# Nanobody variants against a NIPSNAP domain-containing protein

Target, a NIPSNAP domain-containing protein from Actinomycetes: MPRTTQLRTYTIREGLLDEWAGKWRDLVVPLRLELGFEIGGAWLDRERSQFIWLISYEGEDTFEEANERYWASPKREALGLDPAEYLVGRDVRVVDPVQ

Starting nanobody, numbered sequentially along the chain: QLQLVESGGGLVQPGGSLRLSCEASGFTGSLYAMYWYRQAPGKQRELVAFISDSDRTNYADSVKGRFTISRDNAKNTVYLQMNSLRPEDTAIYYCVTLFSGGDWFFFYWGKGTPVTVSS

In silico complex, binder last:
């Protein structure tokens, strides 16, 4: 399947932006990489309390199928990380690289 | 100059061993974790091993018990000891780091070092 890249913009509950970034780094990143995702980078917009990141997947199946496996994974459940405690908004866009 | 320089690759017979090294230089921010990836011809690249900034490690199932990742923080160097090598371990091996400048995080990739396991 072709490589799919998502640009994700999370609006994080005020006061929790750095805590979310730490949880993402320590818990989300290792599992996403283990499951075959690639991460292009992440940024903080402190004025808007937003966490912005790029995630990609290319495999035998679609990004959507891989993402369903991530959420269904016992390892994901074991992280003890509930995004609803942090996120108050979420925007996800499929994007292509500039040549 | 930001650089990840891999070394130690080469040709080895099945059952042999190699030790890969990756030296990081020119990084002015924080290095949080170091990773080894590999890409065999015609295949997607895959995570082989990682070591966190607190020395926590993880391995792909295909290499558990045979490969060991370690780091020497004084030298900004990570190692991959590869034992009991098999033909399916043939790949280009890449050193990768999660790098931060405070308000951003990027994965930076080395150029890769080829490993061929063949009789």
């Amino acid at each position: 399947m072709p490589r799919t890249t998502q640009l994700r913009t999370y609006t994080i509950r005020e006061g929790l932006l750095d805590e979310w970034a730490g949880k993402w780094r320590d818990l989300v990143v290792p599992l996403r990489l283990e499951l075959g995702f690639e991460i292009g980078g992440a940024w903080l917009d402190r004025e808007r309390s937003q966490f912005i990141w790029l995630i990609s997947y290319e495999g035998e199946d679609t990004f959507e199928e891989a993402n369903e496996r991530y959420w269904a994974s016992p390892k994901r459940e074991a992280l003890g990380l509930d995004p609803a405690e942090y996120l108050v908004g979420r925007d996800v866009r499929v994007v292509d690289p500039v040549q | 100059q930001l650089q990840l320089v891999e070394s130690g690759g080469g040709l080895v017979q099945p059952g042999g061993s190699l030790r890969l090294s990756c030296e990081a230089s020119g990084f002015t921010g924080s290095l949080y974790a170091m990773y080894w990836y590999r890409q065999a011809p015609g295949k997607q690249r895959e995570l082989v091993a990682f070591i966190s900034d607190s020395d926590r490690t993880n391995y792909a199932d295909s290499v558990k018990g045979r490969f060991t990742i370690s780091r020497d923080n004084a030298k900004n160097t990570v190692y991959l000891q590869m034992n009991s090598l098999r033909p399916e371990d043939t790949a280009i091996y890449y050193c990768v780091t999660l790098f931060s400048g405070g308000d951003w995080f990027f994965f930076y990739w080395g150029k890769g070092t080829p490993v061929t396991v063949s009789s």

All structures and mutation effects here come from computational predictions, not measurements.

## D103→R

How would D103→R in the binder's CDR3 change the interaction with the target? It is predicted to weaken it. D103 forms a backbone hydrogen bond with target L44 and a salt bridge with target R46. The variant has no reliable pose, but arginine would plausibly turn that attraction into repulsion. The starting design remains the parent, the design on which mutations are made.

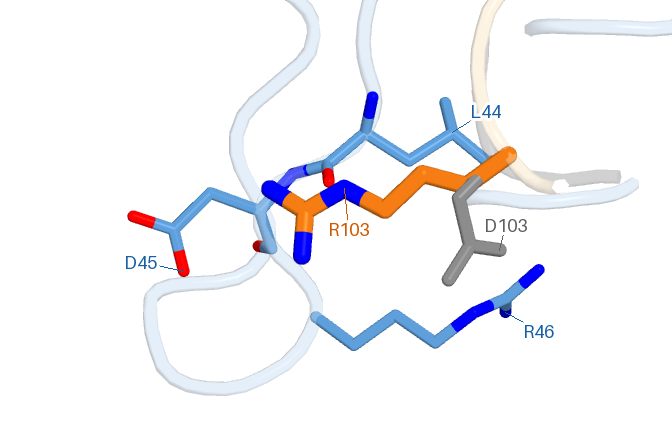
D103→R laid onto the parent's pose, with the old side chain gray, the new one orange and target L44, D45 and R46 blue. Here and below, any dashes link polar atoms that lie close in one sampled model; only those that persist from model to model count as bonds in the text.

## Y32→W + L98→E

Is Y32→W + L98→E a stronger or weaker binder than the parent? Weaker, by prediction. In the parent, Y32 in CDR1 rests against target R25, which L98 in CDR3 only grazes. The variant cannot be placed confidently, and either mutation could be responsible.

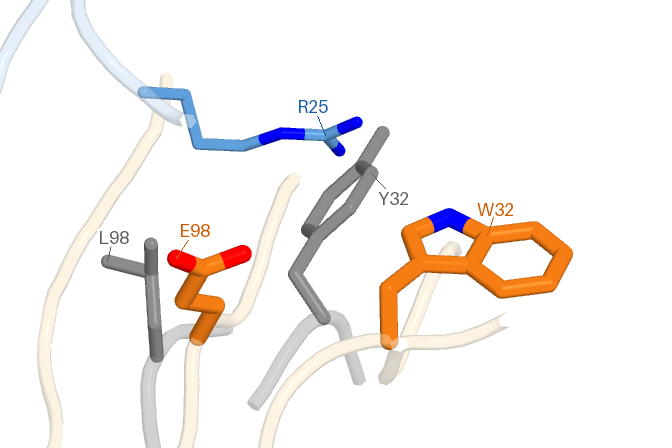
Y32→W + L98→E beside target R25.

## L98→Y

Is L98→Y worth pursuing for binding? No, it is expected to bind worse. Leucine only brushes target R25, yet replacing it leaves the pose uncertain. A bulky ring may not fit here, though that light contact does not explain the loss.

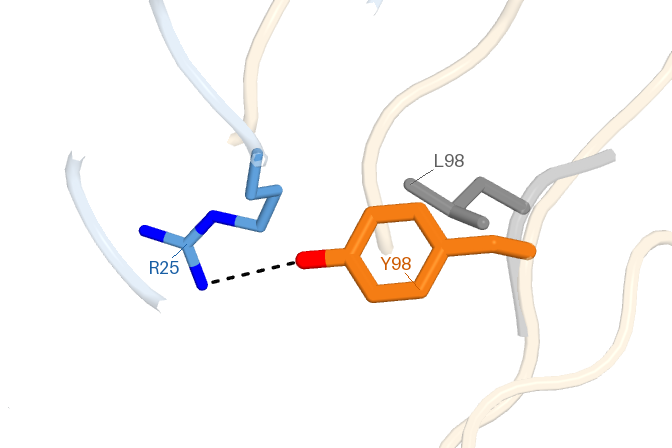
L98→Y beside target R25.

## Y35→S

What would Y35→S do to the interaction? Probably nothing, according to the prediction. Serine gives up the tyrosine's packing on target L33, while binder F50 picks up target V29 and L33, perhaps compensating. Binder Q44 trades its hydrogen bond to target E58 for packing. The parent keeps Y35.

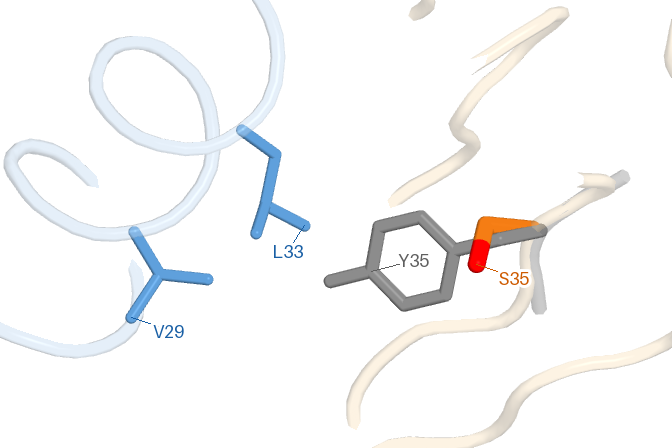
Y35→S with target V29 and L33.

## Y32→H + F106→Y

Does Y32→H + F106→Y bind more or less tightly than the parent? Less tightly, as modelled. The parent's Y32 lies against target R25, and its F106, in CDR3, against target G41 and W43. Both replacements are more polar, but their effects cannot be separated, and no dependable pose emerges.

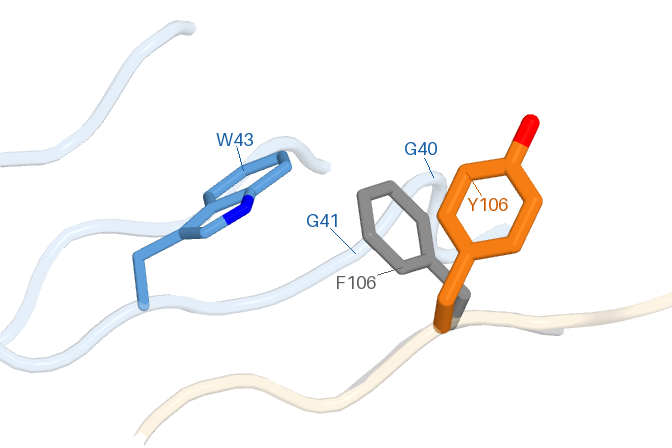
F106→Y with target G40, G41 and W43.

## A33→N

Is A33→N in CDR1 worth pursuing? Yes, it is predicted to bind far better. Alanine has no lasting contact, whereas asparagine hydrogen-bonds to the backbone of R25 in a target helix. Its short amide seems well suited to reaching that backbone. Binder F105 also gains packing on target R25, while binder Q44 loses its bond to target E58. This variant becomes the parent.

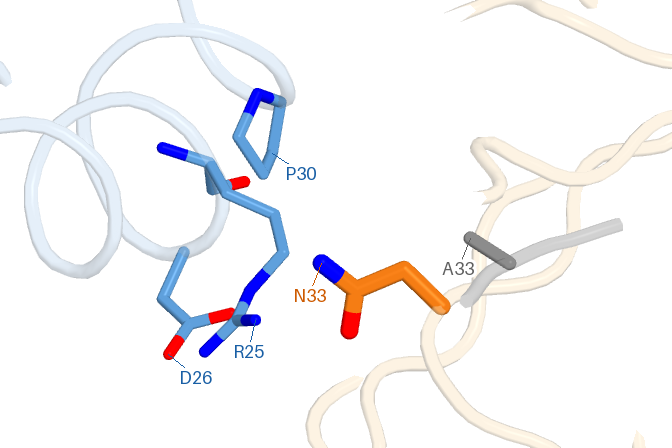
A33→N with target R25, D26 and P30.

## D53→S

How would D53→S in CDR2 affect the interaction? It would weaken it greatly, the prediction says. D53 sits near target D26, so removing one of two negative charges might seem helpful. Instead the variant has no trustworthy pose, and the contacts do not explain why.

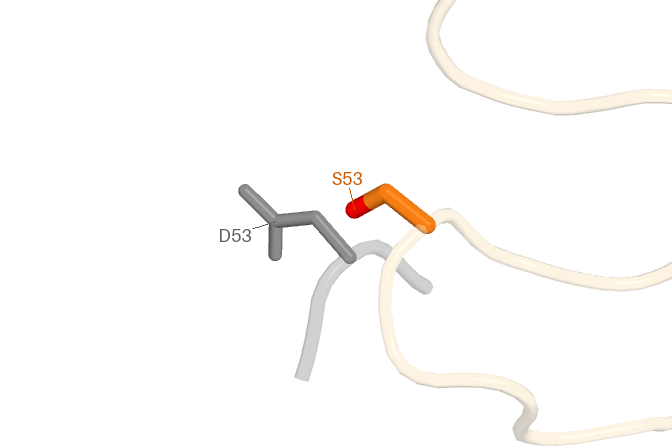
D53→S, with no target residue close enough to draw.

## F105→V

Is F105→V stronger or weaker than the parent? Much weaker in predicted binding. F105 in CDR3 nestles among target A21, W24, R25 and A42, and its backbone pairs with that of A42. The variant's placement is uncertain, but short, branched valine probably cannot span the space between helix and strand.

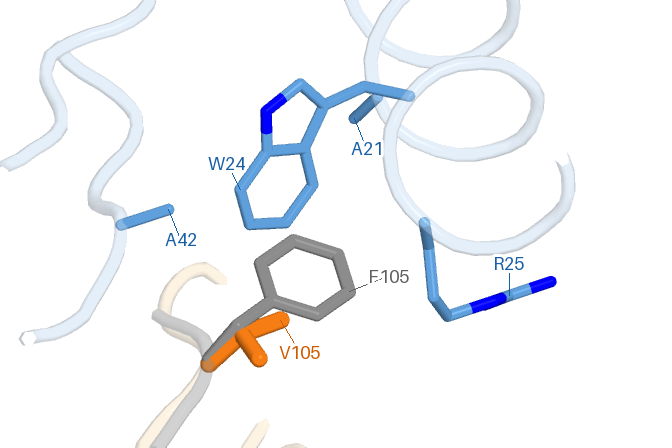
F105→V with target A21, W24, R25 and A42.

## F106→N

Does F106→N merit pursuing? No, its computed binding is far worse. Phenylalanine covers G41 and W43 on a target strand, while asparagine merely skims target G40. Glycine leaves the strand's backbone exposed, a flat surface that likely suits a ring better than a small polar group.

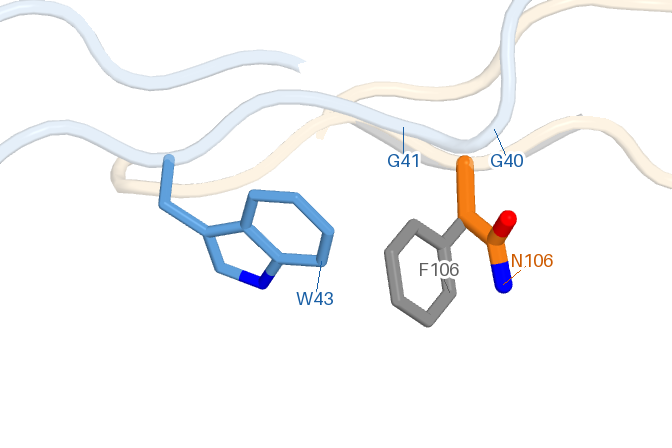
F106→N with target G40, G41 and W43.

## F106→V

How would F106→V change the interaction? It is expected to weaken it. Valine loses the packing on target G41 and W43 and finds no steady replacement. Hydrophobicity alone appears insufficient without the ring's reach and flat face.

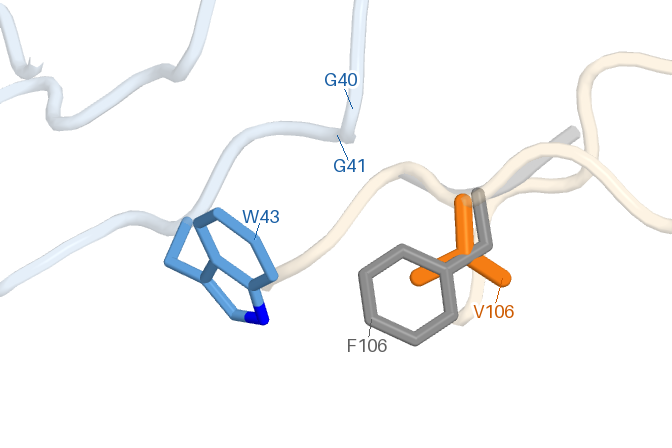
F106→V with target G40, G41 and W43.

## N33→M

Is N33→M a stronger or weaker binder? Far weaker, as modelled. Methionine packs against target P30 but forfeits the hydrogen bond to the backbone of target R25. A salt bridge gained between binder R45 and target E38 does not rescue it. Together with alanine's showing, this suggests that the position needs a hydrogen-bonding side chain.

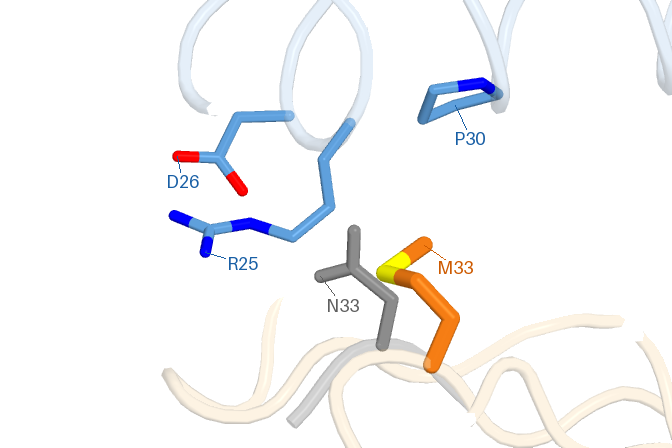
N33→M with target R25, D26 and P30.

## F107→L

Is F107→L in CDR3 worth taking further? Yes, predicted binding improves. Phenylalanine contacts target V29, L33 and I39; leucine keeps only L33, while binder L47 in the framework gains packing on target E34. A smaller hydrophobic side chain may let the surfaces settle together more comfortably. L107 joins N33 in the parent.

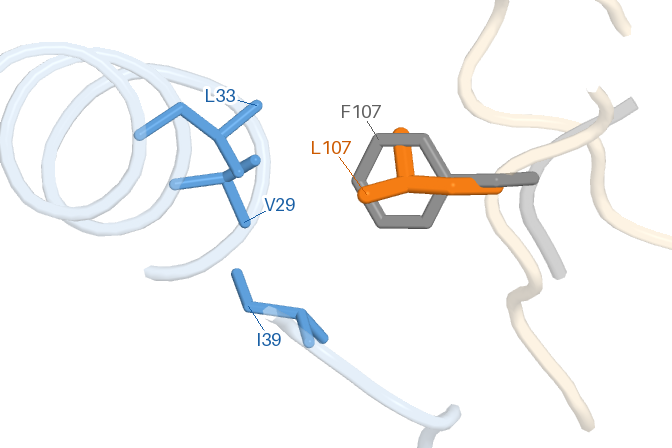
F107→L with target V29, L33 and I39.

## G29→F + N58→S

What would G29→F + N58→S do to the interaction? It is predicted to strengthen it. Binder position 29 in CDR1 makes no consistent contact before or after, and position 58 in CDR2 exchanges a hydrogen bond with target E34 for a glancing touch.

Elsewhere, binder N33 moves its hydrogen bond from target R25 to D26, binder Q44 bonds to target E58, and binder Y32 leaves target R25. The like-charge pairing of binder D53 with target D26 disappears, while another appears between binder K64 and target K75. This rearrangement may underlie the gain, but neither mutation can be credited alone. Both pass into the parent.

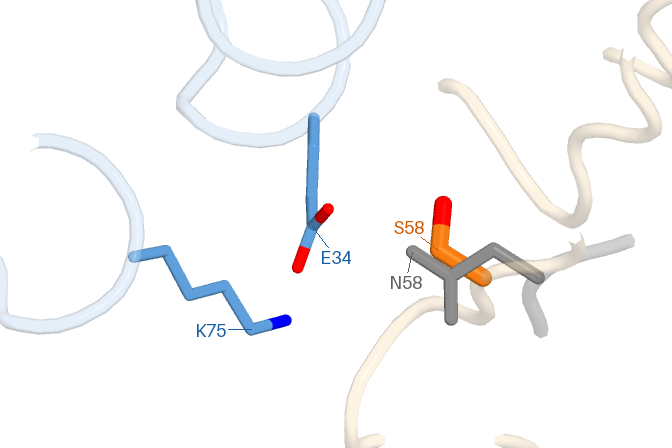
N58→S with target E34 and K75.

## N33→R + L98→Q

Is N33→R + L98→Q stronger or weaker than this parent? Far weaker, by prediction, with no reliable pose. In the parent, N33 bonds to target D26, and L98 now sits against target W24, R25 and V29. Arginine may be too long despite its complementary charge, or glutamine too polar; this round cannot tell which.

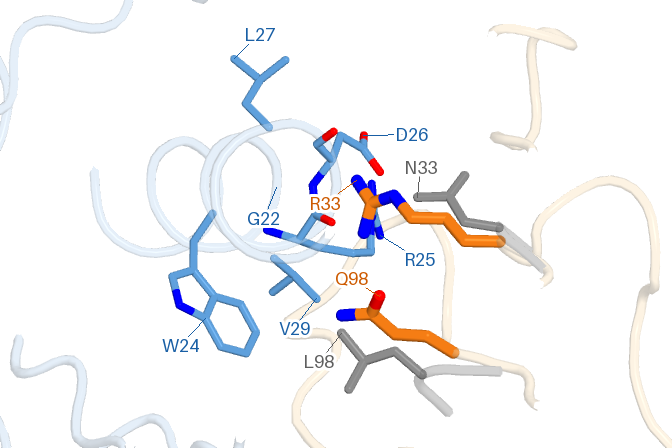
N33→R + L98→Q laid onto the parent's pose, near target W24, R25, D26 and V29.

## F105→M

Is F105→M worth pursuing? No, it is computed to bind worse. Methionine preserves the packing on target W24 and A42 and the backbone hydrogen bond, but loses target A21. Like the valine result, this suggests that a broad ring fills the site best.

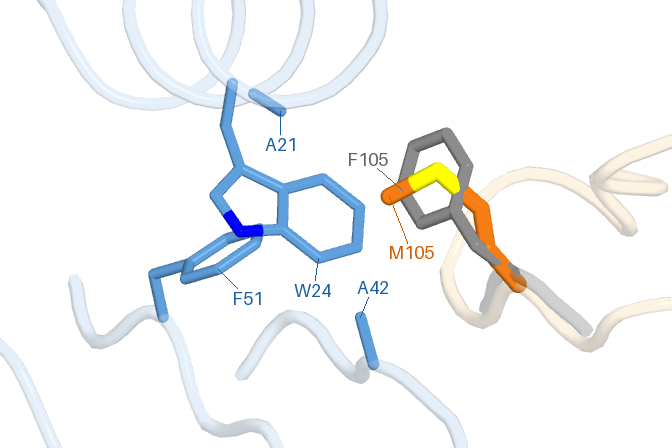
F105→M with target A21, W24, A42 and F51.

## D103→T + L107→V

How would D103→T + L107→V alter the interaction? It is expected to weaken it sharply, and the pose becomes uncertain. Threonine cannot keep D103's salt bridge to target R46, and valine shortens a side chain that only just reaches target L33 and I39. A need for the negative charge would agree with D103→R, but this round does not isolate it.

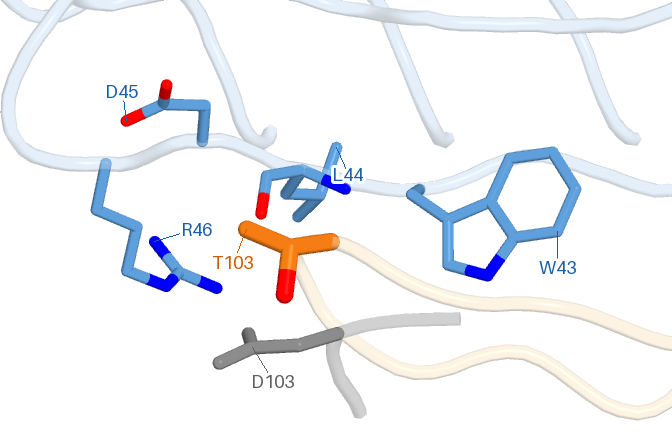
D103→T laid onto the parent's pose, with target W43, L44, D45 and R46.

## Y35→N + F106→G

Is Y35→N + F106→G a stronger or weaker binder? Much weaker in the prediction, with no convincing placement. The parent's Y35 covers target P30 and L33, and its F106 covers target G40, G41 and W43. Earlier single mutations make the loss of F106 the likelier cause, though both may contribute.

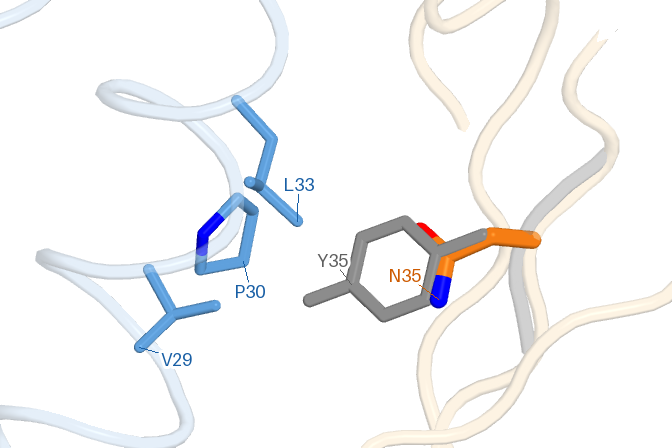
Y35→N laid onto the parent's pose, with target V29, P30 and L33.

## What does this target want from a binder?

The best design of the series carries G29→F + A33→N + N58→S + F107→L and is predicted to bind far better than the start.

Its sequence: QLQLVESGGGLVQPGGSLRLSCEASGFTFSLYNMYWYRQAPGKQRELVAFISDSDRTSYADSVKGRFTISRDNAKNTVYLQMNSLRPEDTAIYYCVTLFSGGDWFFLYWGKGTPVTVSS

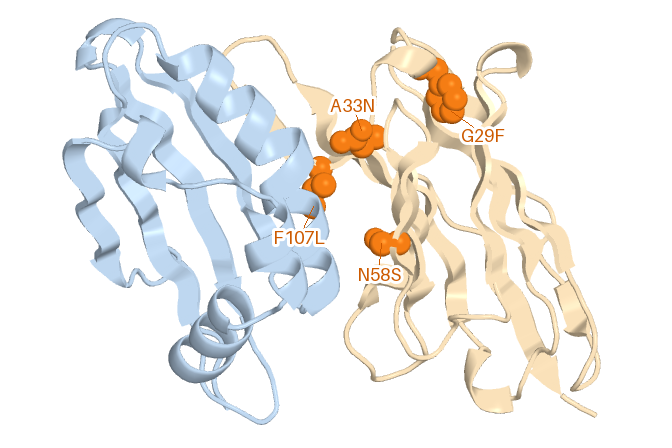
The final complex, with the target pale blue, the binder pale orange and the side chains that differ from the start as orange spheres.

The predictions favor a CDR3 that pairs its backbone with the target strand at A42 and L44. Along that loop, they favor aspartate at 103 facing target R46, phenylalanine at 105 against target A21, W24 and A42, and phenylalanine at 106 over target G40, G41 and W43. Leucine is the preferred residue among those tried at binder positions 98 and 107.

Outside CDR3, they favor asparagine at binder position 33, hydrogen-bonding to the target helix at R25 or D26. Binder F29 and S58 are supported only as a pair, and binder D53 is best kept, although its role is unexplained. Binder position 35 tolerates serine, at least in the starting design.

The predictions argue against a positive charge at binder position 103, non-aromatic replacements at 105 or 106, tyrosine at 98, and nonpolar side chains at 33.